The target is a BRCT domain-containing protein from Clostridium sardiniense.

Target sequence: MENNICKNIFDGKVIVFTGTMRESISKMREIAVNYGAKTPKAVSTRTNLVVVGKNPGKKLTKARELRIDVISEDEFWEKLSL

Starting nanobody, numbered sequentially along the chain: EVQLVESGGGLVQPGGSLRLSCAASGFTISNHHMSWVRQAPGKGLEWVSYILPGVNFTNYADSVKGRFTISRDNSKNTLYLQMNSLRAEDTASYYCAREIIPRFNADVWGQGTLVTVSS

Computed backbone of the complex, before any changes:
């Protein structure tokens, strides 16, 4: 039973989205915010997670340089289910 | 045993309203991606709407925005589709689905409920 409390699986997380996904990046960011995330456009030392679609480009490179965790778009959607 | 059972379809005049229900058993509906998908006679499947797990985030096909509302009642483990301002082109079998990835990968389907919009 859901208790009408908003699900906050990304509370305290700074998440960056990159690449081509099934929803627009703007929509993906809006979704993540609903689960407690902050969603800046750029990867920085504050970034906790980078979610990658197809052809992610320079943001993935920077995530690797900063040793930030990376997951696929599919993994992101799956994390929203319990 | 995981099941989805739709109900509430029927014959309605243009401009009318219907509420579809989808009773889920064998899993907790609020923990999963849930959607409505429809199929008009002789046509392919058309995604209608989804609702995200555990939050009140919903999305709709352009063809139904402003007229249809997806919701769920967690105490009854039931998904709803409120359909207002119905048009002839809304005539279809409506299916409730549990999805792994919204709009892409459903793993549980209901049997469907028929909505006919006609004078």
């Amino acid at each position: 039973m859901e208790n009408n409390i908003c699900k906050n699986i990304f509370d305290g997380k700074v998440i960056v989205f990159t690449g081509t996904m099934r929803e627009s990046i703007s929509k993906m960011r809006e979704i993540a915010v609903n689960y407690g995330a902050k969603t800046p456009k750029a990867v920085s030392t504050r970034t906790n997670l980078v979610v990658v679609g197809k052809n992610p480009g320079k943001k993935l490179t920077k995530a690797r340089e900063l040793r930030i965790d990376v997951i696929s778009e599919d993994e992101f959607w799956e994390k929203l289910s319990l | 045993e995981v099941q989805l059972v739709e109900s509430g379809g029927g014959l309605v005049q243009p401009g009318g309203s219907l509420r579809l229900s989808c009773a889920a058993s064998g899993f907790t509906i609020s923990n999963h991606h849930m959607s409505w998908v429809r199929q008009a006679p002789g046509k392919g499947l058309e995604w209608v709407s989804y609702i995200l797990p555990g939050v009140n985030f919903t999305n709709y096909a352009d063809s139904v925005k402003g007229r249809f509302t997806i919701s769920r009642d967690n105490s009854k483990n039931t998904l709803y589709l409120q359909m207002n301002s119905l048009r002839a082109e809304d005539t279809a079998s409506y299916y409730c689905a549990r999805e792994i990835i919204p709009r892409f990968n459903a793993d549980v389907w209901g049997q469907g409920t028929l909505v006919t919009v006609s004078s």

All structures and outcomes here are computed, so experiments might tell a different story.

## Step 1: Ser30 and Phe57

Here's what arginine in place of the binder's Ser30 and tyrosine in place of Phe57 do: they raise predicted affinity. Ser30 has no steady contact, while arginine reaches from CDR1 to hydrogen-bond with the target's Ile5 backbone.

In CDR2, Phe57 lies against the target's Lys27, Glu30, Ile31 and Asn34. Tyrosine keeps the ring on Glu30 and Ile31 and adds a hydroxyl that can explain its new hydrogen bond to Glu30. Either mutation could be helping, and both enter the template.

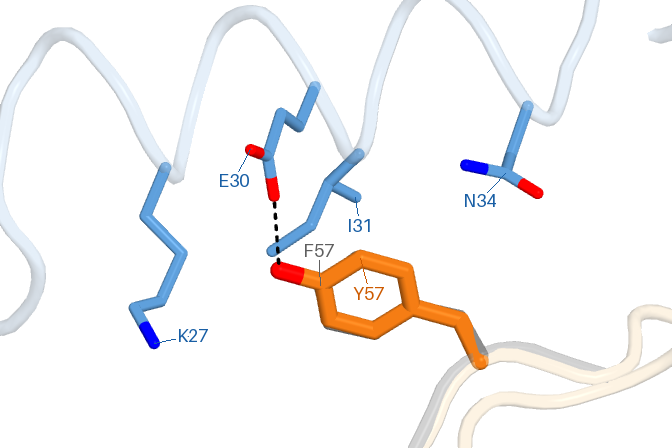
Tyrosine (orange) in place of Phe57 (gray), with the target's Lys27, Glu30, Ile31 and Asn34 in blue. Throughout, dashed lines are the polar contacts of just the one model drawn; a bond that most other predictions lack is treated as absent in the text.

## Step 2: Val55 and Asn56

With tyrosine in place of Val55 and threonine in place of Asn56, the modelled interaction loses much of the template's strength. Threonine gains a hydrogen bond to the target's Asn34, but Val55's packing against the target's Tyr35 disappears. The larger ring may not fit where valine does.

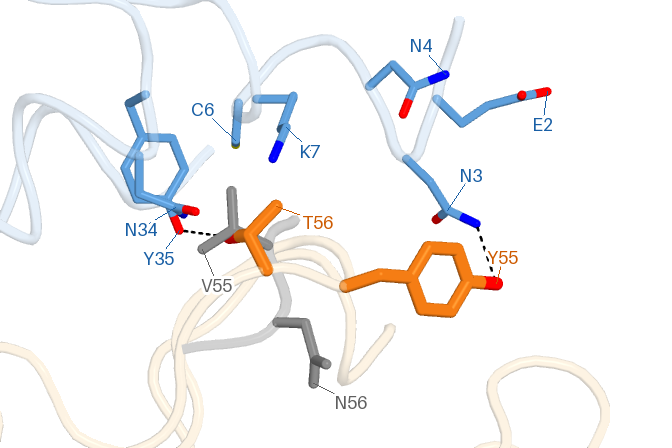
Tyrosine 55 and threonine 56 near the target's Lys7, Asn34 and Tyr35.

## Step 3: Gly54, Pro102 and Arg103

Aspartate in place of Gly54, glutamate in place of Pro102 and tyrosine in place of Arg103 appear highly detrimental to predicted binding. No reliable pose emerges. In the template's CDR3, Pro102 rests on the target's Trp77 and Arg103 forms a salt bridge with its Glu23. Removing that positive charge and adding acids plausibly suits this patch poorly.

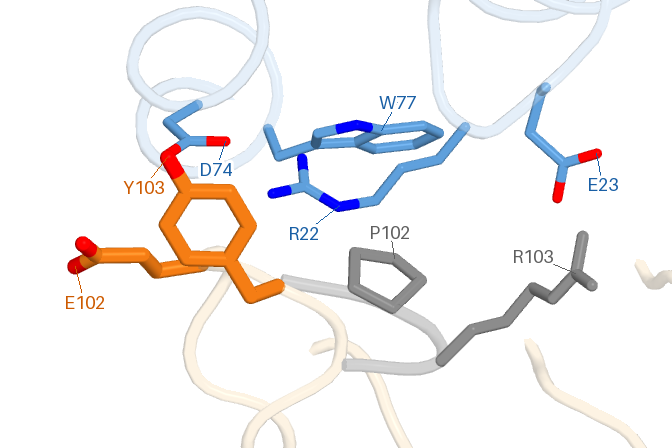
Glutamate 102 and tyrosine 103, overlaid on the template's pose, by the target's Glu23 and Trp77.

## Step 4: His33 and Phe104

The variant with tryptophan in place of His33 and glutamine in place of Phe104 is predicted to bind far less strongly than the template. Tryptophan lies against the target's Trp77 and Leu80 but loses histidine's hydrogen bond to the Trp77 backbone. Glutamine trades ring packing on the target's Arg22 for a hydrogen bond. The binder's Pro53 and Ile101 also lose contacts, suggesting a wider disturbance.

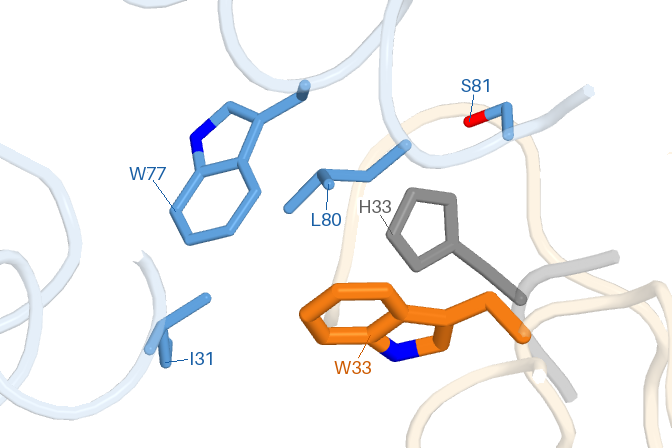
Tryptophan in place of His33, by the target's Trp77, Leu80 and Ser81.

## Step 5: Pro102 and Arg103

Valine in place of Pro102 and histidine in place of Arg103 lower predicted affinity. Valine still meets the target's Trp77, while histidine touches its Arg22 and hydrogen-bonds to Glu23. Mostly uncharged, histidine is probably a weaker partner for that acid than arginine. New bonds from the binder's Asn31 to the target's backbone do not make up the difference.

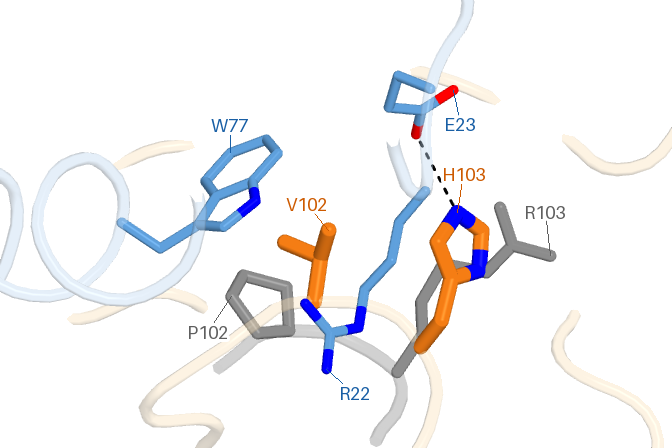
Valine 102 and histidine 103 with the target's Arg22, Glu23 and Trp77.

## Step 6: Asn56 and Ile101

With aspartate in place of Asn56 and leucine in place of Ile101, the computed interaction falls far below the template's. Position 56 makes no lasting contact either way. Isoleucine touches the target's Arg22, Asp74 and Trp77, while leucine, branching farther from the backbone, misses Asp74. So small a contact change hardly explains the drop.

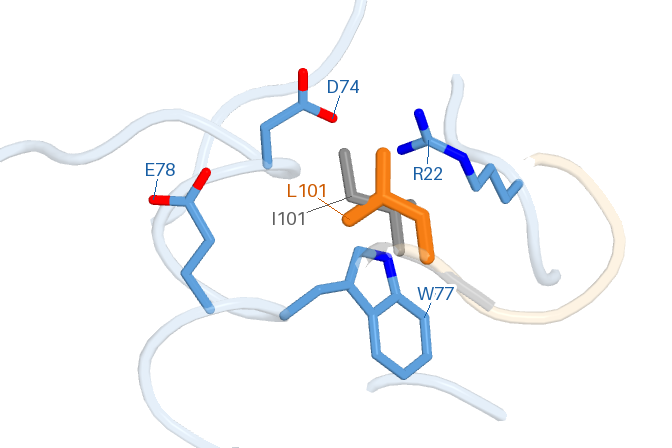
Leucine in place of Ile101, among the target's Arg22, Asp74 and Trp77.

## Step 7: Val55, Ile101 and Arg103

Glycine in place of both Val55 and Arg103, with tyrosine in place of Ile101, appears very damaging to modelled binding. The complex cannot be placed with confidence. Glycine has no side chain to cover the target's Tyr35 or pair with its Glu23, and tyrosine may crowd Trp77.

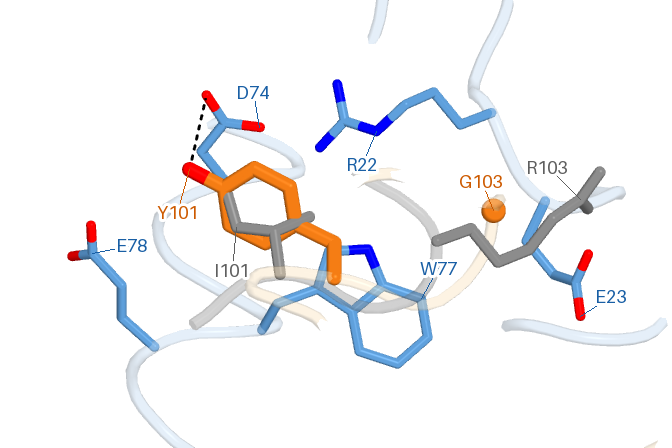
Tyrosine 101 and glycine 103 near the target's Arg22, Glu23 and Trp77.

## Step 8: Tyr50 and Pro102

The variant with proline in place of Tyr50 and alanine in place of Pro102 is expected to bind much more weakly than the template. Its pose is uncertain. Proline cannot reproduce Tyr50's hydrogen bond to the target's Glu23 and may distort the binder's strand, while alanine offers the target's Trp77 less surface.

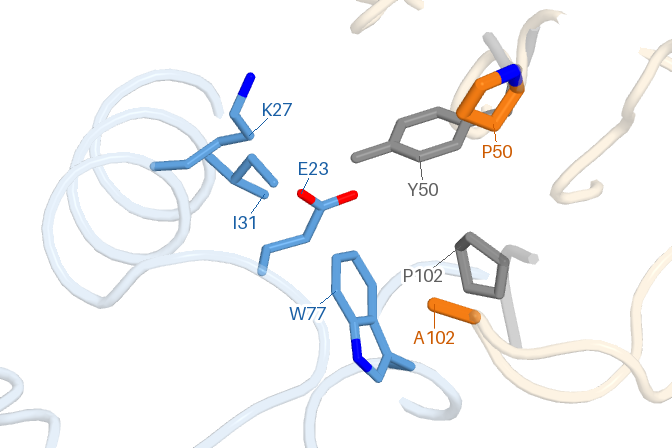
Proline 50 and alanine 102, overlaid on the template's pose, near the target's Glu23 and Trp77.

## Step 9: Asn56 and Tyr57

Here's what lysine in place of Asn56 and asparagine in place of Tyr57 do: they sharply lower predicted affinity. No dependable pose is found. Since Asn56 has no steady partner, the likelier cause is losing the ring that lies on the target's Glu30 and Ile31.

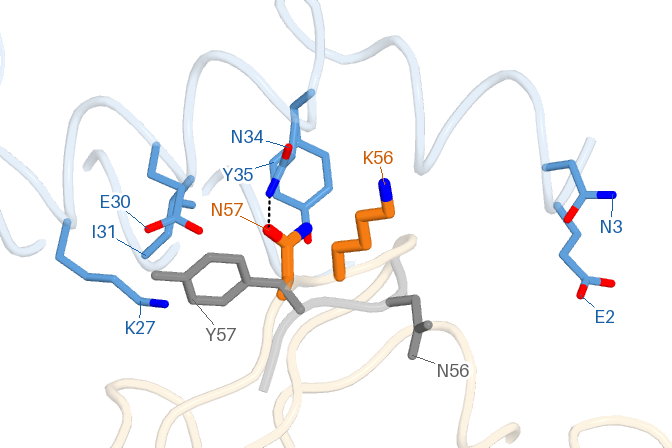
Lysine 56 and asparagine 57 near the target's Glu30, Ile31 and Asn34.

## Step 10: Arg30, His33 and Arg103

With methionine in place of Arg30, glutamate in place of His33 and histidine in place of Arg103, the predicted interaction is far weaker than the template's. The binder shifts. Its hydrogen bonds to the backbone of the target's Ile5 and Trp77 vanish, and histidine 103 only grazes the target's Glu23. Losing these polar anchors together probably loosens the fit.

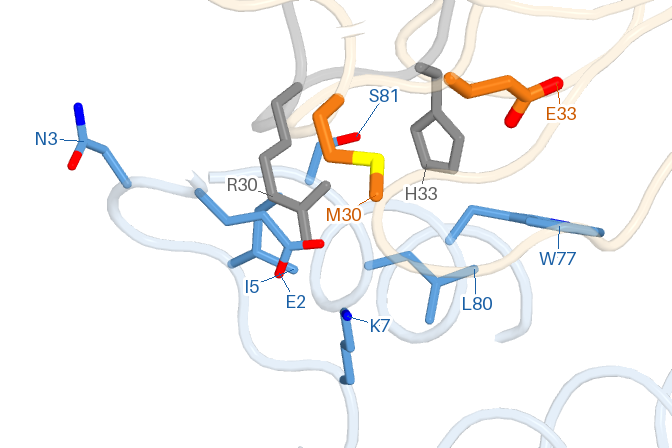
Methionine 30 and glutamate 33 near the target's Ile5, Trp77 and Leu80.

## Step 11: Tyr50, Val55 and Phe104

Valine in place of Tyr50, lysine in place of Val55 and tryptophan in place of Phe104 appear severely detrimental to computed binding. Without a trustworthy pose, the cause is unclear. Valine cannot hydrogen-bond to the target's Glu23, lysine brings charge near its Lys7, and tryptophan adds bulk beside its Arg22.

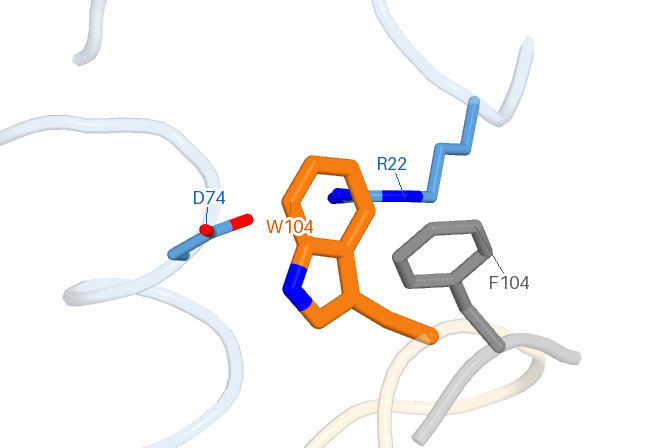
Tryptophan in place of Phe104, overlaid on the template's pose, by the target's Arg22 and Asp74.

## Step 12: Arg30 and Ile101

The variant with lysine in place of Arg30 and leucine in place of Ile101 is modelled as binding far less strongly than the template. Lysine keeps the charge but not the bond to the target's Ile5, and leucine again misses its Asp74. The pose moves, and the binder's His33 loses its backbone partner. Even conservative swaps seem able to unsettle this interface.

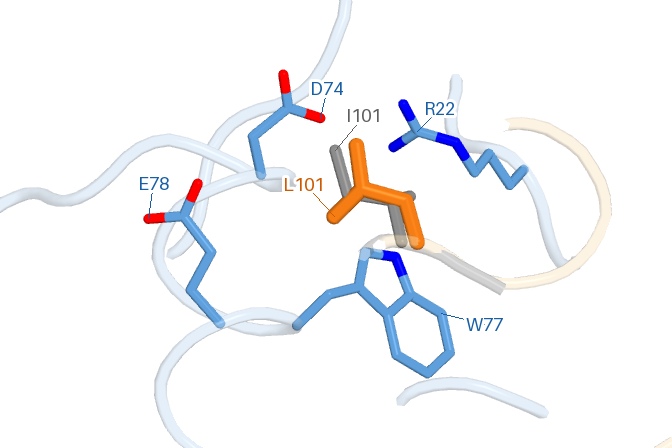
Leucine in place of Ile101, beside the target's Arg22, Asp74 and Trp77.

## Step 13: Tyr50 and Val55

Leucine in place of Tyr50 and threonine in place of Val55 greatly lower predicted affinity. The binding pose is unresolved. Leucine lacks a hydroxyl for the target's Glu23, while threonine keeps valine's shape but offers a more polar surface to the target's Tyr35. Either could be costly.

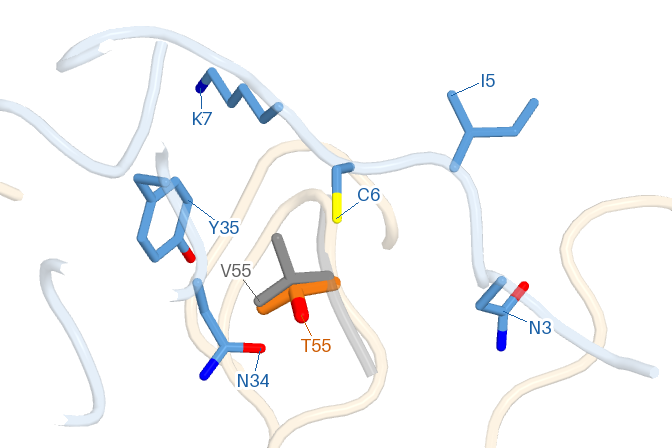
Threonine in place of Val55, overlaid on the template's pose, near the target's Lys7, Asn34 and Tyr35.

## Step 14: Pro53, Gly54 and Ile100

With alanine in place of Pro53, isoleucine in place of Gly54 and valine in place of Ile100, the predicted interaction gains strength over the template. Where glycine only brushes the target's Ile5 and Lys7, isoleucine packs against both and Cys6, plausibly filling unused space. Alanine gives up contact with the target's Leu80 and Ser81 but keeps the backbone hydrogen bond to Tyr35. Valine leaves the target's Glu78 and just skims Ser81.

The binder's His32 now touches the target's Leu82, and His33 switches its backbone partner from Trp77 to Leu80. Tyr50 loses its hydrogen bond to the target's Glu23, so that bond seems dispensable. No mutation can be credited alone, and all three join the template.

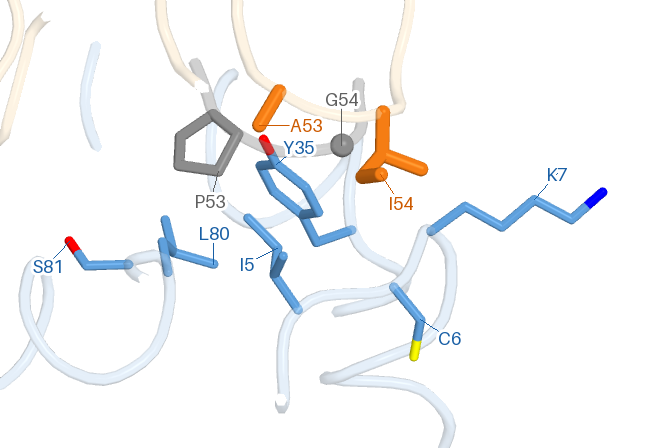
Alanine 53 and isoleucine 54 with the target's Ile5, Cys6, Lys7 and Tyr35.

## Step 15: Val55, Ile101 and Arg103

Asparagine in place of Val55, glycine in place of Ile101 and phenylalanine in place of Arg103 appear very harmful to predicted binding. No convincing pose forms. The template's Val55 now nestles against the target's Lys7, Asn34 and Tyr35, where a polar amide may fit poorly. The other mutations remove side chains that engage the target's Trp77 and Glu23.

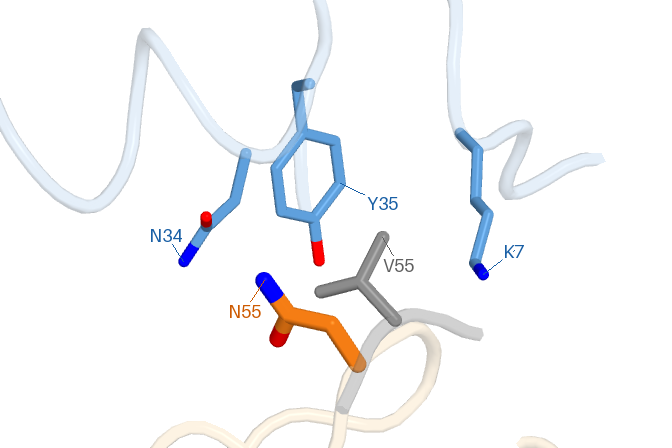
Asparagine in place of Val55, by the target's Lys7, Asn34 and Tyr35.

## Step 16: Asn31, Val55 and Val100

The variant with glycine in place of Asn31, tryptophan in place of Val55 and serine in place of Val100 is predicted to bind far more weakly than the template. Its placement is unreliable. Val100 has little contact to lose, but glycine removes the side chain beside the target's Leu82, and tryptophan may overfill valine's niche.

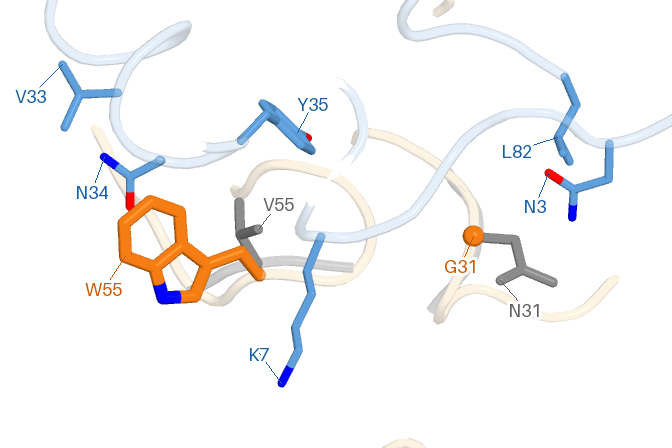
Glycine 31 and tryptophan 55, overlaid on the template's pose, near the target's Tyr35 and Leu82.

## Step 17: Tyr57, Asn59 and Pro102

Here's what tryptophan in place of Tyr57, methionine in place of Asn59 and asparagine in place of Pro102 do: they steeply lower predicted affinity. The model settles on no clear pose. The mutations remove the groups that hydrogen-bond to the target's Glu30 and Lys27 and the ring resting on its Trp77, any of which might matter.

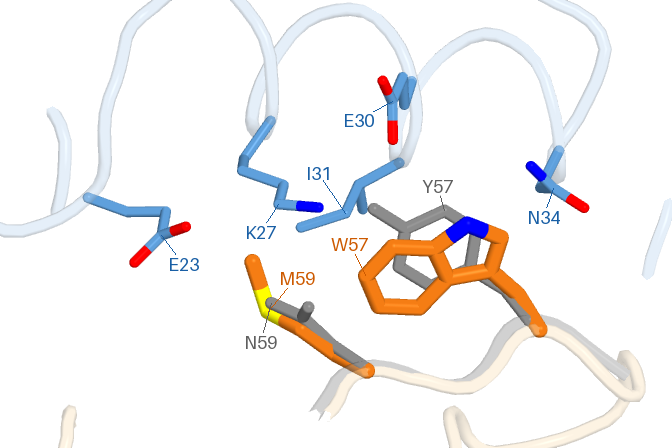
Tryptophan 57 and methionine 59, overlaid on the template's pose, near the target's Lys27 and Glu30.

## What this target wants

The best design comes from step 14, carrying Arg30, Ala53, Ile54, Tyr57 and Val100. It is predicted to bind better than the start, with moderate confidence in its interface.

Final sequence: EVQLVESGGGLVQPGGSLRLSCAASGFTIRNHHMSWVRQAPGKGLEWVSYILAIVNYTNYADSVKGRFTISRDNSKNTLYLQMNSLRAEDTASYYCAREVIPRFNADVWGQGTLVTVSS

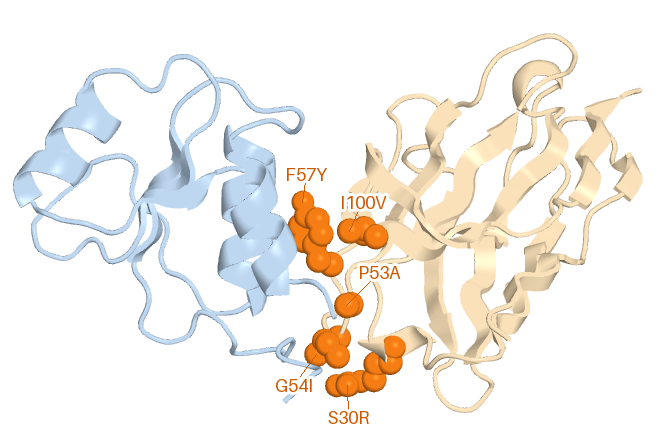
The final complex, with the target pale blue, the binder pale orange and side chains that differ from the start as orange spheres.

The predictions favor compact hydrophobic residues in CDR2: Leu52 against the target's Ile31, Tyr35 and Trp77, Ile54 against its Ile5 to Lys7, and Val55 against its Tyr35. The binder's Tyr57 supplies a ring and a hydrogen bond to the target's Glu30, while Asn59 bonds to its Lys27.

Around the target's Trp77, they favor nonpolar Ile101 and Pro102, with His33 also bonding to nearby target backbone. The binder's Arg103 provides a positive charge for the target's Glu23, and Phe104 a ring for its Arg22.

They disfavor bulky, polar or absent side chains at position 55, losing the charge at 103, and replacing Tyr50 or Ile101, even with leucine. Since every step combines mutations, these preferences for single positions remain inferences.